# A minibinder for an ABM domain-containing protein

The target was an ABM domain-containing protein from Actinomycetes.

Target sequence: MAATSAGWKVELGEFGRWLTAEHQVVRGGRRWLVGLTPVGREVVAMVVWRDDALVDHARGTEREMAVLAHRTLIGIVEDRAG

Starting binder: MRVRYLGKLGSFYAFRVQPSESRSAKLAIDEREPDGVHVHRRTGISFEEAREIARKLRPEMERLAR

The two are predicted to dock like this:
Amino acid sequence: MAATSAGWKVELGEFGRWLTAEHQVVRGGRRWLVGLTPVGREVVAMVVWRDDALVDHARGTEREMAVLAHRTLIGIVEDRAG
Amino acid sequence: MRVRYLGKLGSFYAFRVQPSESRSAKLAIDEREPDGVHVHRRTGISFEEAREIARKLRPEMERLAR
């Protein structure tokens, strides 16, 4: 379960395989989006959008990226990501 | 189709694509992964359609990023 599971929007494909997950937050007058997408075998990419600007990214396993996305979201909410 | 360059961060190129006035998506395309694309904020475009658009943009990303 994601740290703020109530705020995550997950798009599913066939057989429950997830296609993308995202969480949007309005903070500091900006619309933030933390997005996760499977991009290869056992590889998930995370991106962070501030409005229309891409401001962060990472790649790793599904587990690693879920943890990083959670930390990133907390940082945005608490004004730590910058 | 309209394509608007939104910037680059690391290996990711970001675009807003608009196949028609009512259909759009934001794409973040990882140049290091052949299938590496994030598709978000879609209107009127399926996930698979957006991925196909990303595949078509890959060979032109440097030109489009001018």

All structures and effects described here came from computational prediction and may differ from real binding.

## The binder's strands and loops

Let's begin with L9Y+H40N. Binder L9, on the first strand, lay against target residues L54 through H57, while loop residue H40 hydrogen-bonded to target E22 and touched L33 and G35. Against the parent sequence, meaning the best design so far, this mutant was predicted to bind far more weakly. No reliable complex emerged. Tyrosine may have been too bulky, or asparagine too short.

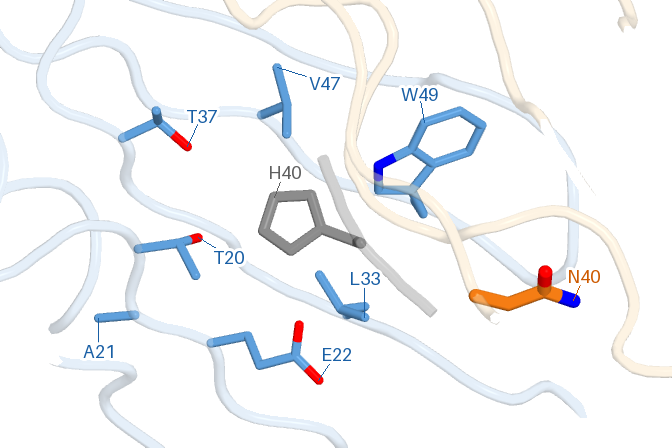
H40N superimposed on the parent's pose near target E22, L33 and T37, with the old side chain gray, the new one orange and target residues blue. Only one of the repeated predictions is pictured each time, with dashes for its possible hydrogen bonds; the discussion ignores those that don't recur across predictions.

Next came F12G+D30V. Binder F12, on the second strand, rested on target V47, L54 and H57, and D30 grazed target R59. Under these substitutions, the modelled interface became much weaker, with no dependable pose. Glycine removes the ring and loosens a strand, a plausible cause, though valine may have contributed.

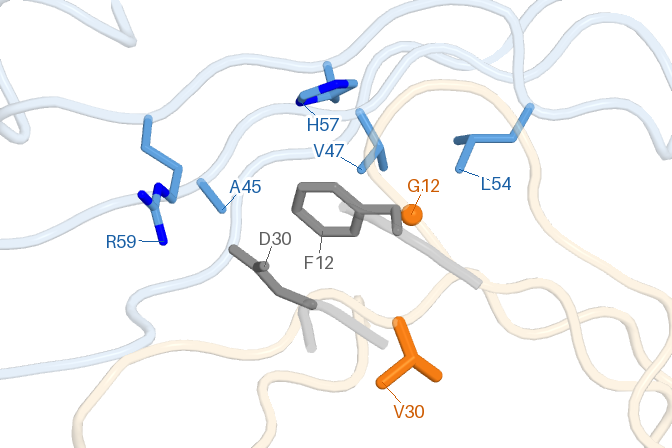
F12G+D30V overlaid on the parent's pose, with target V47, L54, H57 and R59.

L9Q+R41A revisited the leucine and changed a loop arginine that touched target L33, close to the positive target R31. The pair was expected to improve binding, and became the parent sequence. Q9 kept the contacts with L54 through D56 and hydrogen-bonded to H57. A41 made a backbone hydrogen bond to target E22, against which binder H40 now also nestled. New hydrogen bonds and less repulsion could both have helped.

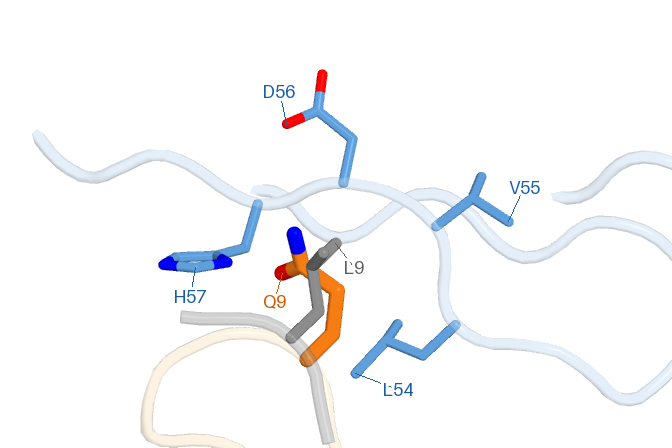
L9Q beside target L54, V55, D56 and H57.

Now take D30N. In this parent, binder D30 formed a salt bridge with target R59. So, mutant versus parent: predicted binding was about the same, and the parent stayed. N30 made no lasting contact, suggesting that the bridge had been worth little.

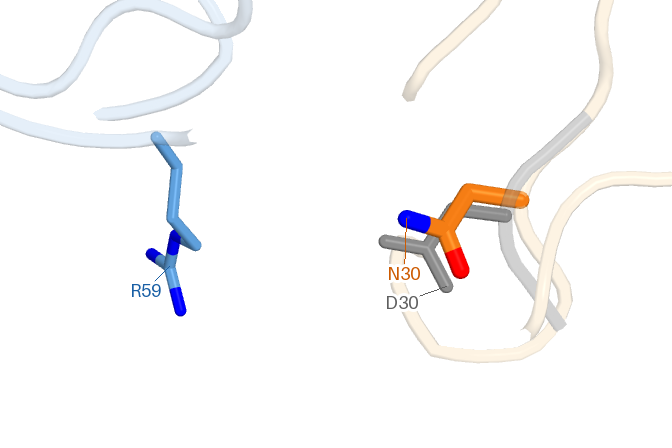
D30N with target R59.

Q9H+L27Y+R32A changed the glutamine bonded to target H57, a third-strand leucine that brushed target W49, and a loop arginine with no stable contact. Under this trio, the interface was predicted to weaken sharply, and no credible pose remained. Histidine might not reproduce glutamine's hydrogen bond, but the three effects could not be separated.

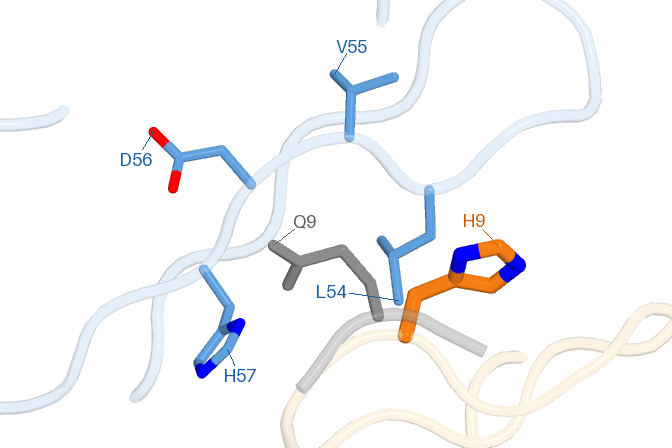
Q9H placed on the parent's pose beside target L54 through H57.

Then we had H38P. This binder loop histidine hydrogen-bonded to target T37 and leaned on A45 and V47. The substitution was expected to strengthen binding, and was carried forward. Proline sat against target T37, V39 and V47, and binder H40 took over the bond to T37. Two contacts disappeared, binder E33's salt bridge to R59 and binder F47's contact with E11. Proline probably stiffened the loop while presenting a compact nonpolar ring to the valines.

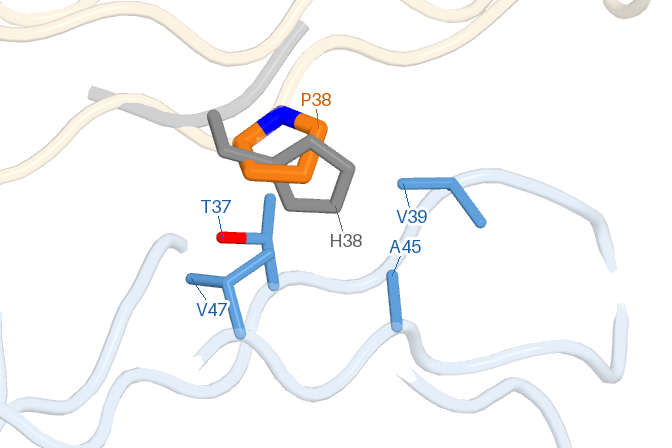
H38P among target T37, V39, A45 and V47.

In L6R+F12Q+D35E, binder L6 had touched target W49 and D52, F12 had touched L54, H57 and R59, and D35 had only skimmed V39. Compared with the parent sequence, the mutant was predicted to bind far worse and had no trustworthy pose. Making two hydrophobic contact residues polar was a likely reason, though neither was tested alone.

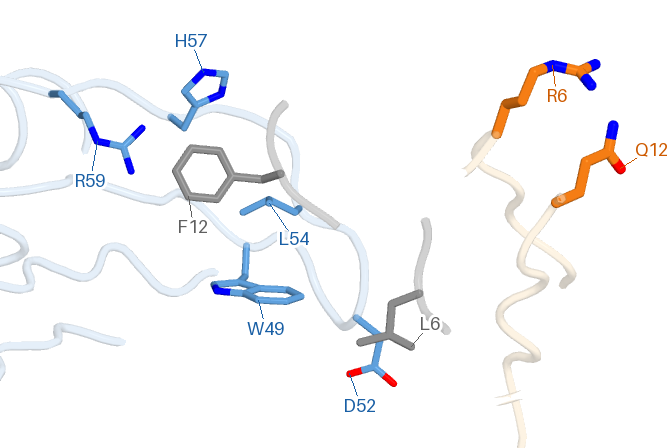
L6R+F12Q overlaid on the parent's pose, with target W49, D52, L54, H57 and R59.

## The helix contact near target L19

Consider S11D+F47D. Binder S11, in a loop, had no persistent contact, while F47, on the helix, covered target L19 and T20. The modelled interface became neither stronger nor weaker, so the parent was retained. D47 touched target E11 and L19, and D11 just reached H57 and R59. Either both changes were mild, or they offset each other.

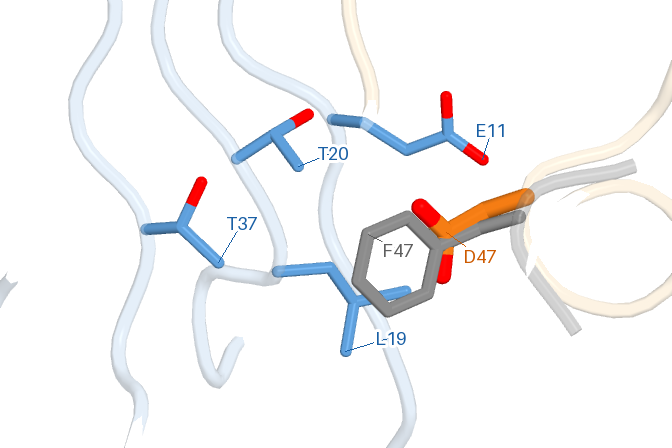
F47D near target E11, L19, T20 and T37.

F47E put glutamate in place of that same ring over target L19 and T20. It was expected to weaken binding. E47 kept only L19, and binder F12 lost touch with target R59. A carboxylate was presumably a poorer partner for leucine, particularly with target E11 nearby.

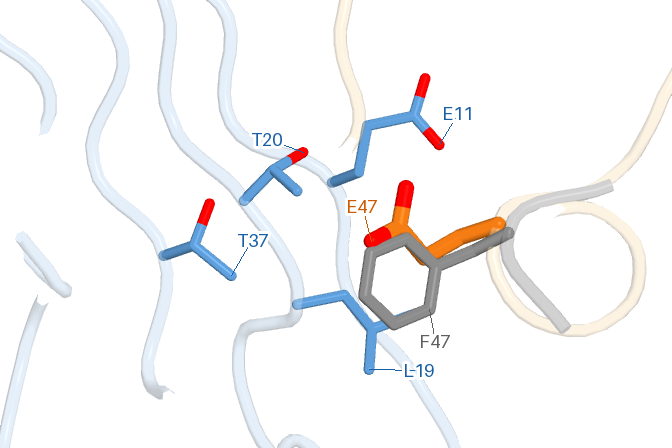
F47E near target E11, L19, T20 and T37.

What about F47D alone, again replacing the ring on L19 and T20? Against the parent, predicted binding was far weaker. D47 merely grazed target P38, and binder F12 lost R59, although binder E33 regained its salt bridge there. The ring therefore seemed valuable, and S11D had apparently compensated for its loss in the double mutant.

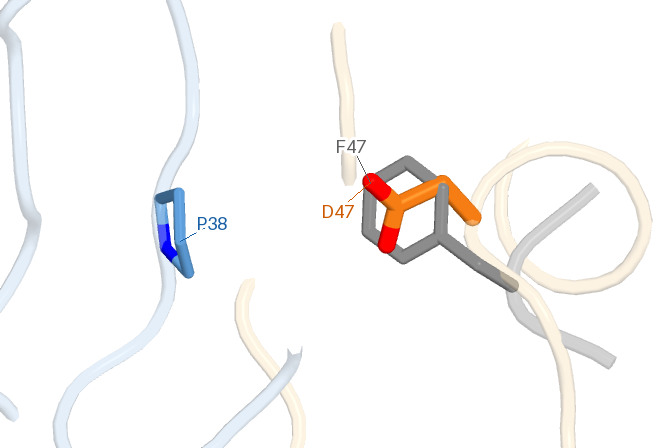
F47D near target P38, with the parent binder superimposed on the new pose.

## The loops facing target R59 and V39

S11D+D30N+E62L changed binder D30, which lay against target R59 in a salt bridge, and two residues without regular contacts, S11 and the helix residue E62. Under this combination, the interface was predicted to become stronger, making it the new parent sequence. D11 now formed the salt bridge to R59, N30 hydrogen-bonded to the same arginine, and L62 stayed out of contact. Binder Q9 added a bond to the H57 backbone, K26 settled against target D52 and E33 against target V39, while F12 lost L54. Better pairing around R59 fitted the earlier hint about D11, but no substitution could take sole credit.

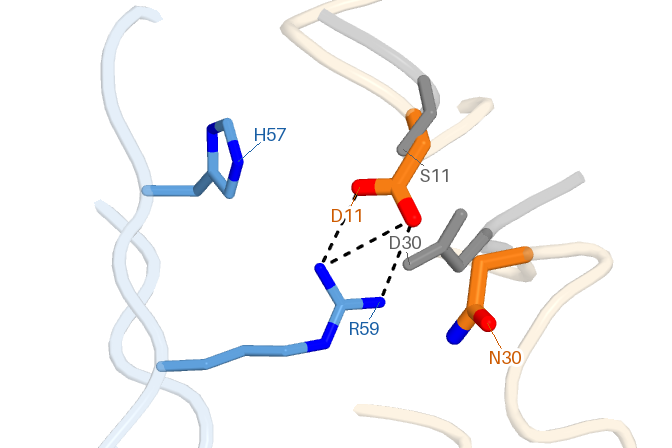
S11D+D30N with target H57 and R59.

R32Y replaced a binder arginine that lay against target R59, positive charge beside positive charge. It was expected to weaken binding greatly. Y32 held no contact, Q9 lost its bond to the H57 backbone, and binder E33 no longer lay against R59, though F12 recovered L54. Perhaps arginine had organized its neighbours in a way that outweighed the repulsion.

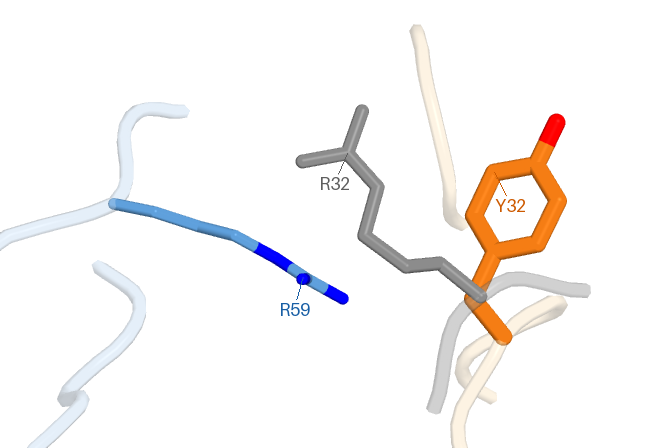
R32Y with target R59.

P38K exchanged the binder proline seated on target T37, V39 and V47. Here the mutant was predicted to bind much more weakly than its parent. Lysine touched T37, V39 and A45 but left V47. Again binder F12 recovered L54 while E33 lost its packing against R59. A flexible, charged chain probably suited this largely nonpolar patch poorly.

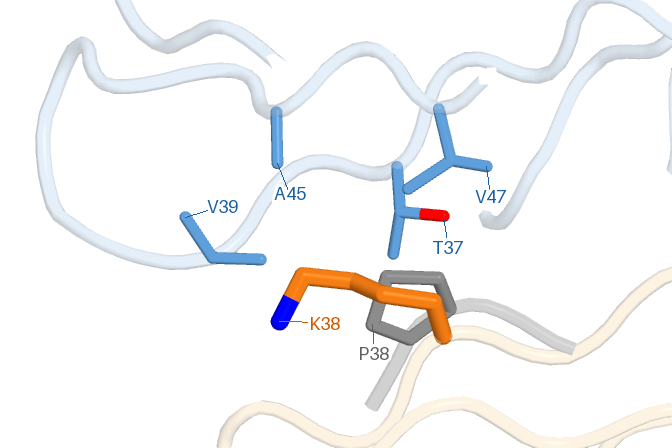
P38K among target T37, V39, A45 and V47.

## The sheet facing target W49, and nearby loops

Turn to A14F, on the binder's second strand, where alanine sat against target W49 and L54. With this substitution, the modelled interface became far weaker, and no convincing pose was found. Most likely the space fitted a methyl group but not a ring.

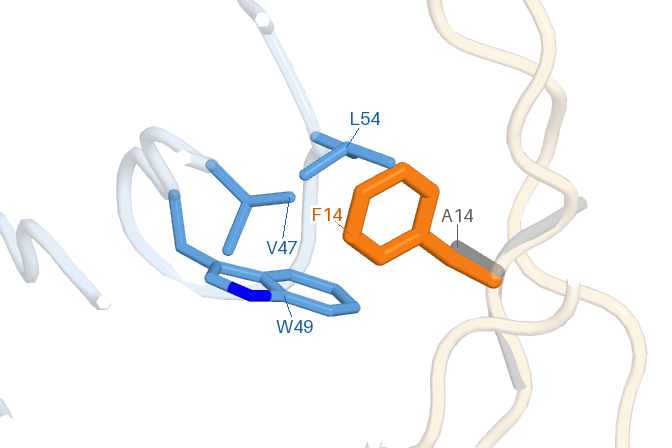
A14F placed on the parent's pose beside target V47, W49 and L54.

F15M+R16V+R42D altered two binder strand residues that lightly touched target W49 and D52, respectively, and a loop arginine salt-bridged to target E11. The set was expected to impair binding severely, and gave no reliable complex. Reversing the charge opposite E11 could have turned attraction into repulsion, though the strand changes might also have disturbed the fold.

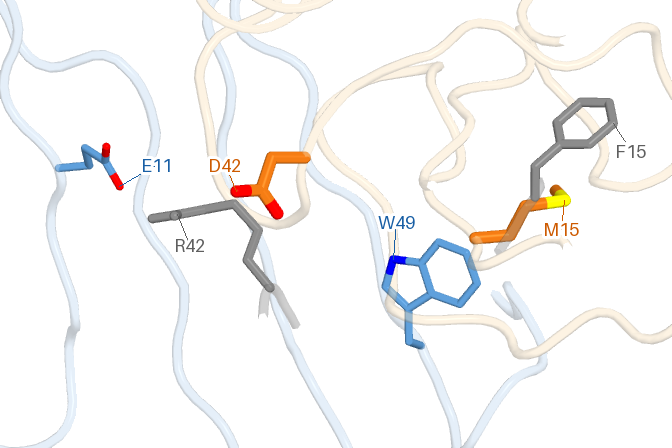
F15M+R42D overlaid on the parent's pose, with target W49 and E11.

In A14Q+E33M+V39D, binder A14 had touched target W49 and L54. Binder E33 had lain against target V39 and R59, salt-bridging the latter, and binder V39 had skimmed T20, E22 and T37. Set against the parent sequence, predicted binding was far weaker, with no dependable pose. Crowding at position 14, the loss of a salt bridge and a new acid near E22 were all possible causes.

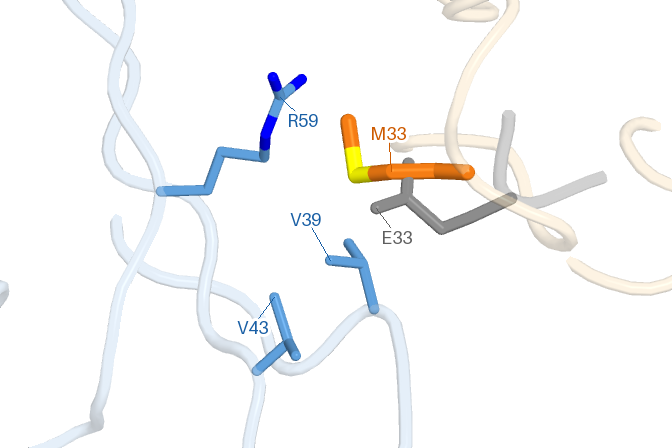
E33M near target V39, V43 and R59.

## What this target wants

The best design carried L9Q+S11D+D30N+H38P+R41A+E62L. It was predicted to bind far better than the start, with a confidently modelled interface.

Final binder: MRVRYLGKQGDFYAFRVQPSESRSAKLAINEREPDGVPVHARTGISFEEAREIARKLRPEMLRLAR

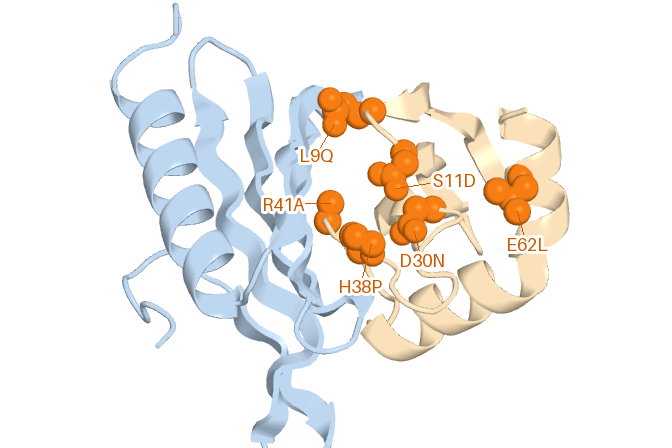
The final complex, with the target pale blue, the binder pale orange and the substituted side chains as orange spheres.

So what did the predictions favor? Around target W49, they favored a hydrophobic binder L6 and a small A14, with K26 pairing with target D52. Along target L54 through R59, they favored glutamine at binder position 9 for hydrogen bonds and an aromatic F12. Target R59 was best served by binder D11, N30 and E33, with R32 retained despite its charge.

Across the rest of the site, the preferred binder had proline at 38 against the target's valines, H40 bonding to target E22 and T37, a small A41, a positive R42 opposite target E11, and F47 over target L19 and T20.

The predictions argued most directly against a large ring at binder position 14, tyrosine at 32, lysine at 38 and a lone acidic substitution at 47. Support for the residues at 6, 9, 12, 33 and 40 through 42 rested on contacts and combined substitutions, and K26 was never varied, so those preferences were less certain.